The target was malonate decarboxylase holo-[acyl-carrier-protein] synthase from Bacillales, or possibly one domain of it. The site lay mainly on strands and loops, where exposed hydrophobic side chains sat beside acidic residues and several arginines.

Target sequence: MELNPHDLLEINSAGDLISYTPMPDWVEASIAKAPFVVVRRYRAEKGLAAVGVRGSERSERFAAFLPVDSIISRITPEQLAQEKGWRGHSKNIFHCLEQVSSVMDCFSLEWGPAGGVGFELASGKETVTEKSDIDIVIRYSKKFTTSFAKEIEKQLNRQPIRIDVQVETTEGVFSLSEYASVELKTILMRTIDGPFLKEVHSI

Starting minibinder, 73 residues: MYEELTPEEREEFDEEARKLLAEFAEFERDNGEPSEDPDDVLERFKNNQYDAEESNSDRLALQLYEDFVRRKQ

Structure prediction before any mutation:
Amino acid sequence: MELNPHDLLEINSAGDLISYTPMPDWVEASIAKAPFVVVRRYRAEKGLAAVGVRGSERSERFAAFLPVDSIISRITPEQLAQEKGWRGHSKNIFHCLEQVSSVMDCFSLEWGPAGGVGFELASGKETVTEKSDIDIVIRYSKKFTTSFAKEIEKQLNRQPIRIDVQVETTEGVFSLSEYASVELKTILMRTIDGPFLKEVHSI
Amino acid sequence: MYEELTPEEREEFDEEARKLLAEFAEFERDNGEPSEDPDDVLERFKNNQYDAEESNSDRLALQLYEDFVRRKQ
């Protein structure tokens, strides 16, 4: 099974997790409430996945490992985008996500919701608040010039909620808004080896 | 190293670094990673108390400094 960052993995209990640091008490409670972990961009030993547990607070993140044999189900951002599960919700953030979906379709992008929005859609457990951003993942392709990025940004900026767009490449991930900026010569790329500043023209 | 910057350069660096460190902290949280407060990271960097091998935020702070110096030459 090939796992990608942002994939959500269903597990049975916090007992499935392998941790080399003490597990905070909130982790077990979080998994009991919503038994999903997120695939991290981190190296893992054979047979393990690097995963993160998110709690109810923005500061509550816990890095762990998961035996791949413990995976009950896998939900990708693209599957969430295809299912369009936000259409059954009344929250304003999900109305905004519908508009984002229309923009993604217009540009023929491979995309999906991630972060808190993706977690709520996958788990069915209320996670986002009125202050939440919409986090989106897009798959990089050769059509991603800075001009193309600027047009996407222009359409997304019409929304009243902040849309945080990450562009996933084989090397790592970068921010669409940074890539679309006329003033930046370098942007941050998050890779398996950590963060690096990369020149825009080399992407 | 930070102390070798002029006062004007320090102000400019602080603004740029705080912004990118905050964006990195947000990336980490969105990717299910623990994150660090940008002000804590920047304080460690200024006091030469950073550890780029143990903290990705410290690694980024060092890269931001190196990039800043390069752009000023």

All structures and outcomes here were computed predictions, not measurements. The starting binder met the site through helix 1, the following loop and helix 3. Each variant was built on and compared with the working design, the best so far, and its replacements were kept only if it ranked higher.

## Variant 1: F27Q and E33K

The predicted outcome of F27Q with E33K was a loss of target engagement. In helix 1, binder F27 had rested against target Q166, whereas glutamine hydrogen-bonded to target R190. In the loop, binder E33 had formed salt bridges with target R40 and R190, whereas lysine lay against target Y42. The pose also shifted. Reversing a charge beside arginines was a plausible cost, but neither replacement was tested alone.

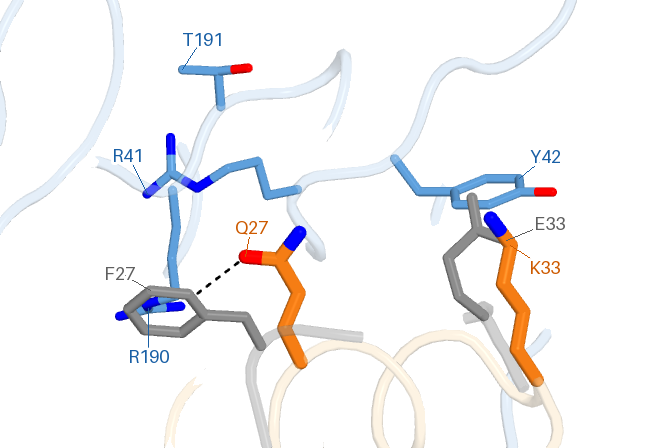
F27Q and E33K, with the old binder laid onto the new pose, old side chains in gray, new ones in orange and target R41, Y42 and R190 in blue. Dashes in these pictures mark polar contacts in a single prediction; the text follows the consensus of the predictions, so the two can differ.

## Variant 2: R59L

With R59L in place, the binder was expected to bind about as well. Binder R59, in helix 3, had hydrogen-bonded to the backbone of target D193, while leucine only grazed target P195. That bond therefore seemed dispensable.

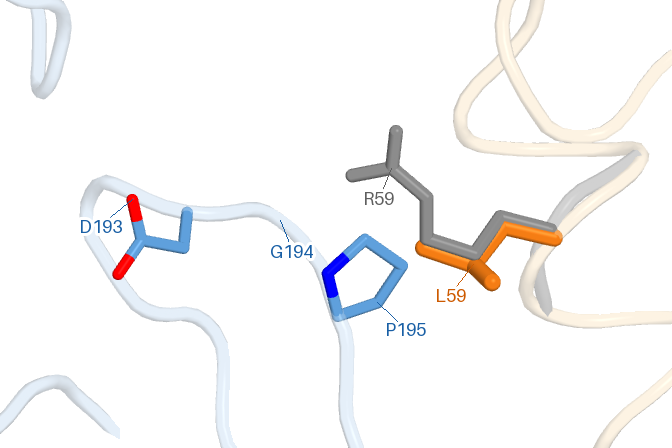
R59L beside target D193, G194 and P195.

## Variant 3: L60M

The computed change in binding for L60M was a large decrease. Binder L60, in helix 3, had sat against target L188; with methionine, the binder could not be placed reliably. A flexible, unbranched chain may have fitted this hydrophobic patch poorly.

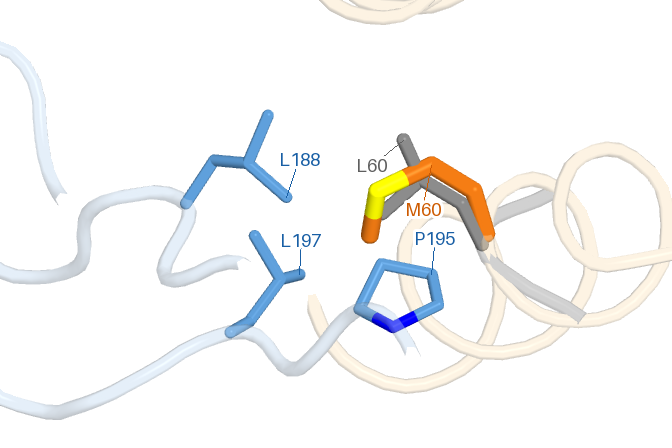
L60M with target L188, P195 and L197.

## Variant 4: L60F

With L60F, predicted binding stayed roughly put. Phenylalanine kept leucine's contact with target L188 and also reached P195 and L197, while binder F24 lost contact with target R190. The patch apparently had room for a ring without rewarding it.

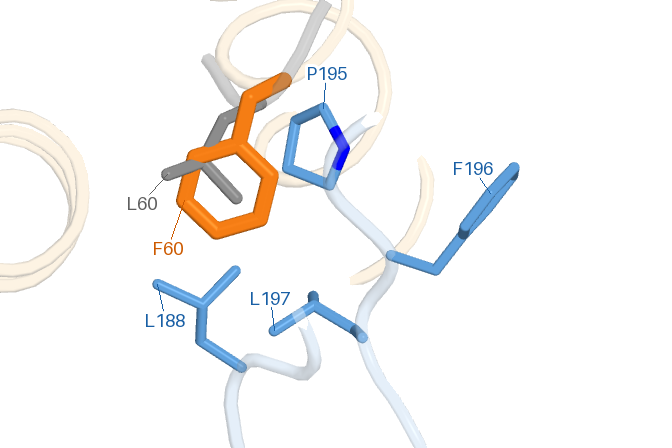
L60F beside target L188, P195, F196 and L197.

## Variant 5: N31H

N31H pushed modelled binding sharply downward. Binder N31, in helix 1, had hydrogen-bonded to target H6. The histidine variant yielded no trustworthy arrangement of the complex, so there were no new contacts to explain the drop.

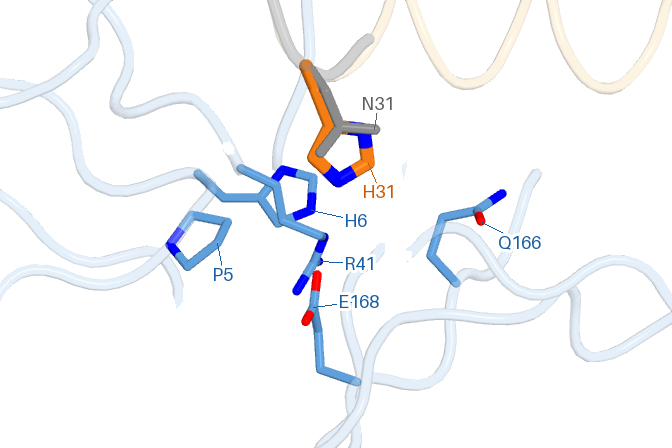
N31H laid onto the earlier design's pose, near target H6, R41 and Q166.

## Variant 6: E4D

The outcome of E4D for predicted engagement was essentially no change. Neither acid made a lasting target contact from this loop near the binder's N-terminus.

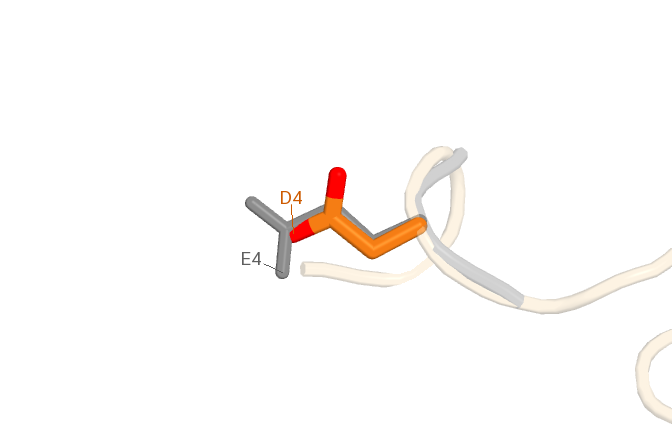
E4D, with the old binder laid onto the new pose and no target residue close enough to draw.

## Variant 7: Q63Y and D67N

With Q63Y and D67N in helix 3, the binder was predicted to bind much as before. Binder Q63 had hydrogen-bonded to the backbone of target P195 and L197; tyrosine lost those bonds and lay against target F196 and L197. Binder residue 67 touched target L197 either way. New packing may have offset the missing bonds.

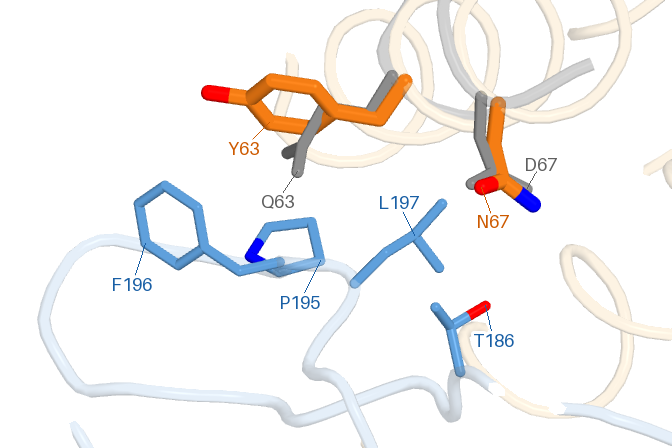
Q63Y and D67N near target P195, F196 and L197.

## Variant 8: N31Y

The computed change in binding for N31Y was negligible. Tyrosine traded the hydrogen bond to target H6 for packing against H6 and Q166. Since this larger ring was tolerated, bulk alone was unlikely to explain the histidine result.

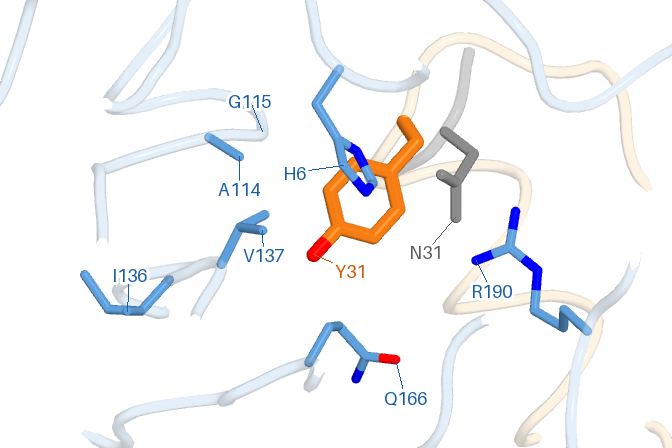
N31Y among target H6, G115, Q166 and R190.

## Variant 9: S35P

With S35P, predicted binding went up, and the replacement entered the working design. Serine in this binder loop had made no persistent contact, and proline only brushed target R58, S59 and R61. Elsewhere, binder E23 and F27 gained packing while some polar contacts disappeared. Proline restricts the backbone, so it may have helped by steadying the loop.

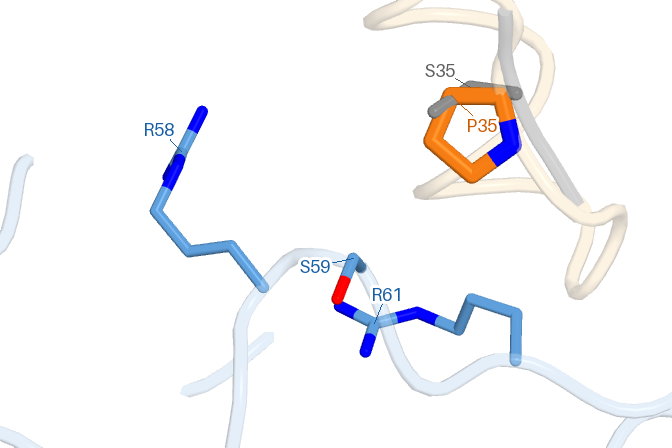
S35P beside target R58, S59 and R61.

## Variant 10: F27V

F27V drove expected binding steeply downward. In the working design, the binder's ring spanned target Q166, F174, L188 and R190, whereas valine reached only R190. Binder D30 also lost its hydrogen bond to target Q166. Hydrophobicity without the ring's reach appeared insufficient.

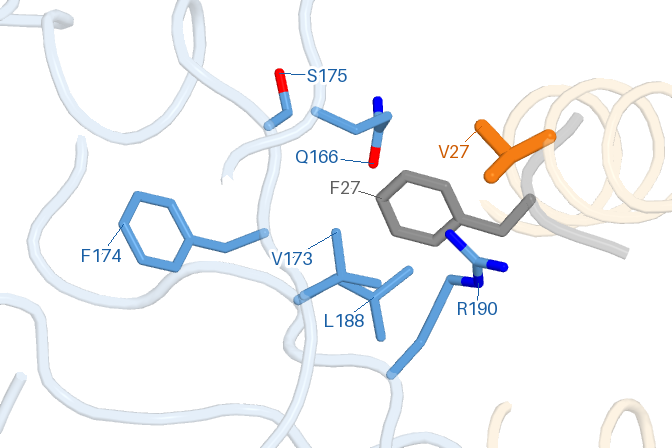
F27V with target Q166, F174, L188 and R190.

## Variant 11: E23R

The predicted outcome of E23R was improved engagement, and it was carried forward. Binder E23, in helix 1, had sat close to another acid, target E178. Arginine formed salt bridges with target D164 and E178 and lay along S175 and L188. Turning repulsion into attraction probably outweighed its closeness to target R162.

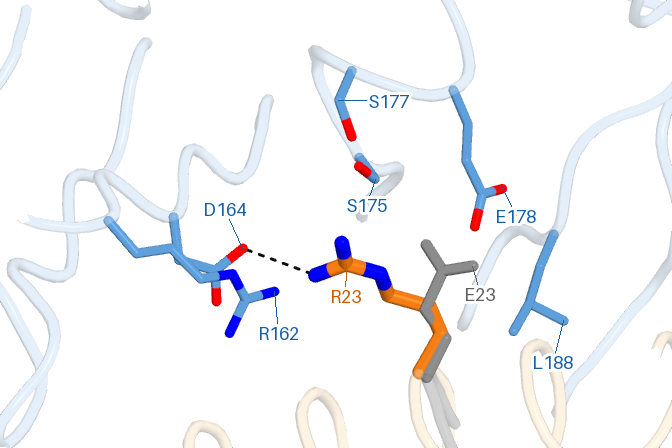
E23R among target R162, D164, S175, E178 and L188.

## Variant 12: R29V

With R29V in helix 1, the binder was modelled as binding about equally well. Valine kept the contact with target R58 and the bond from the binder's backbone to target R61. Relief from neighbouring positive charges may have balanced the loss of arginine's other contacts.

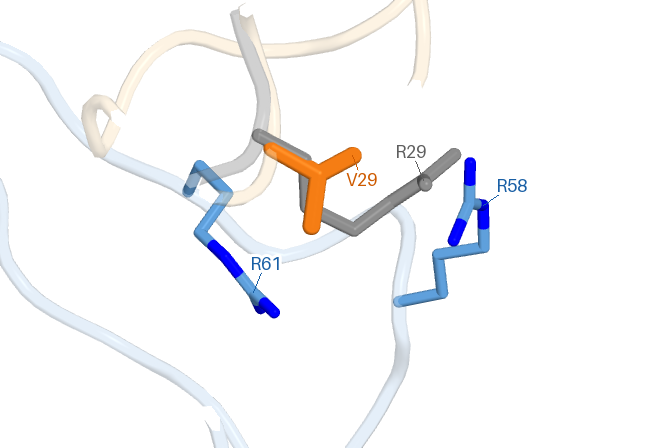
R29V beside target R58 and R61.

## Variant 13: R23T and E33V

For R23T with E33V, the computed change in binding was a decrease. Binder T23 hydrogen-bonded to target E178 but lacked arginine's salt bridges. Binder V33 gave up the bridges to target R40 and R190 and scarcely reached target R61. Both replacements removed charge pairs, so either could have been responsible.

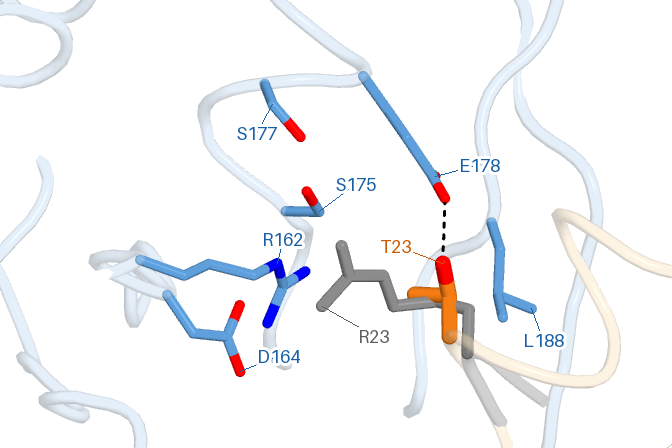
R23T near target D164, E178 and L188.

## Variant 14: E33D and D67M

With E33D and D67M, predicted binding went far down. Binder D33 still paired with target R40 and R190, and binder M67 kept the contact with target L197 while adding T186. These local contacts did not explain the fall. Farther away, binder R23 lost its bridge to target D164, but neither replacement could be singled out.

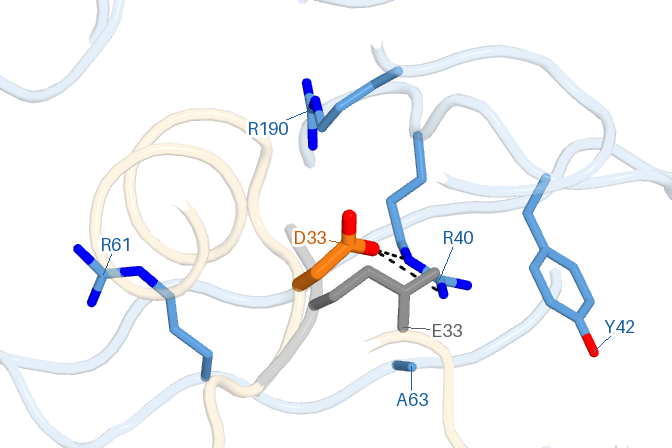
E33D with target R40, Y42 and R190.

## Variant 15: L20R and E26K

Together, L20R and E26K in helix 1 pushed modelled binding upward, and both joined the working design. Binder L20 had hardly met the target; arginine took over the salt bridge to target E178 from binder R23, touched target L184 and hydrogen-bonded to target T186. Binder E26 had paired with target R162 but sat near acidic D164; lysine bridged to target D135 and leaned on D164. Both plausibly suited the acidic surface, though their shares were not separated.

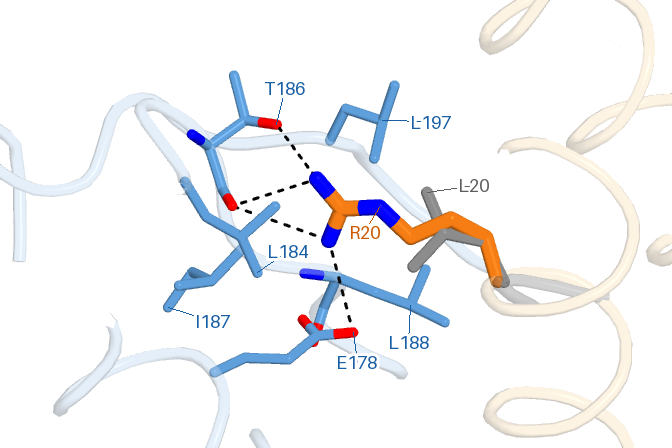
L20R beside target E178, L184 and T186.

## Variant 16: R70K

The expected outcome of R70K was about the same engagement. At this helix 3 position, neither side chain held a stable contact with the target.

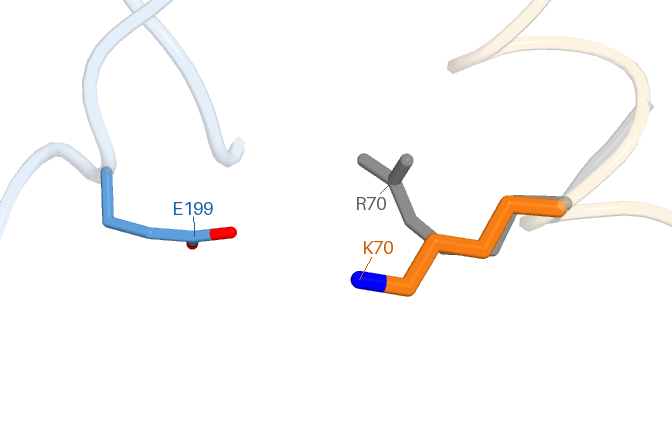
R70K with target E199.

## Variant 17: R20Y

With R20Y in place, the binder was predicted to bind less well. Tyrosine kept a hydrogen bond to the backbone of target T186 and lay against I187, L188 and L197, but lost the salt bridge to target E178. Binder E33 also lost its bridge to target R190. The new packing apparently did not repay the lost charge pairing.

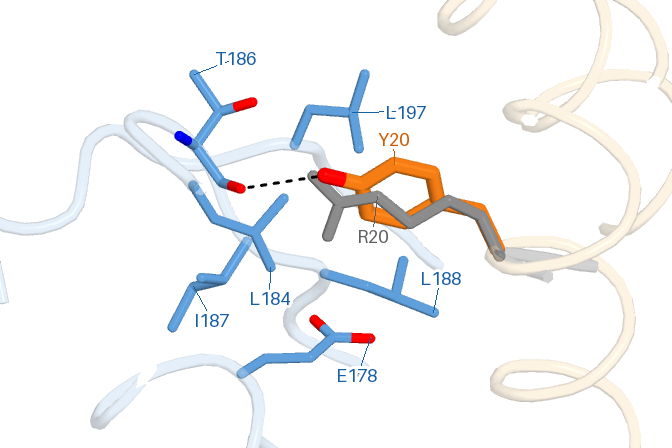
R20Y among target E178, T186, I187, L188 and L197.

## What the predictions favored

The best design was variant 15, which carried L20R, E23R, E26K and S35P. It ranked far above the start, and its interface was predicted with confidence.

Final sequence: MYEELTPEEREEFDEEARKRLARFAKFERDNGEPPEDPDDVLERFKNNQYDAEESNSDRLALQLYEDFVRRKQ

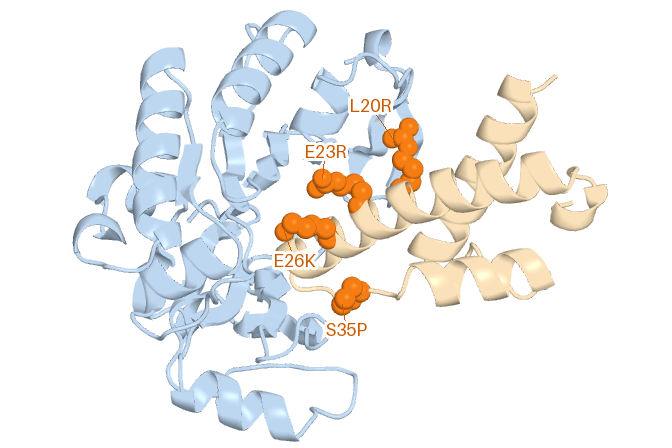
The final complex, with the target in pale blue, the binder in pale orange and side chains that differ from the start as orange spheres.

The predictions favored a hydrophobic centre, with binder F24, F27, L60 and L64 covering the surface around target L188, P195 and L197. Binder position 27 did best with its aromatic ring, and position 60 accepted leucine or phenylalanine. Nearby, position 31 accepted asparagine or tyrosine, and proline was preferred to serine at loop position 35.

Around that centre, the predictions favored matched charges: binder R20, R23 and K26 facing target E178, D164 and D135, and binder E28 and E33 facing target R190, with E33 also reaching target R40. Support for K26 and E33 came only from paired replacements, and F24, E28 and L64 were never varied. Binder positions 4, 29, 59 and 70 tolerated the replacements tried.

The binder residues to avoid, on these predictions, were valine at 27, histidine at 31, methionine at 60, glutamate at 23 and tyrosine in place of arginine at 20, along with each tested pair that replaced the glutamate at 33.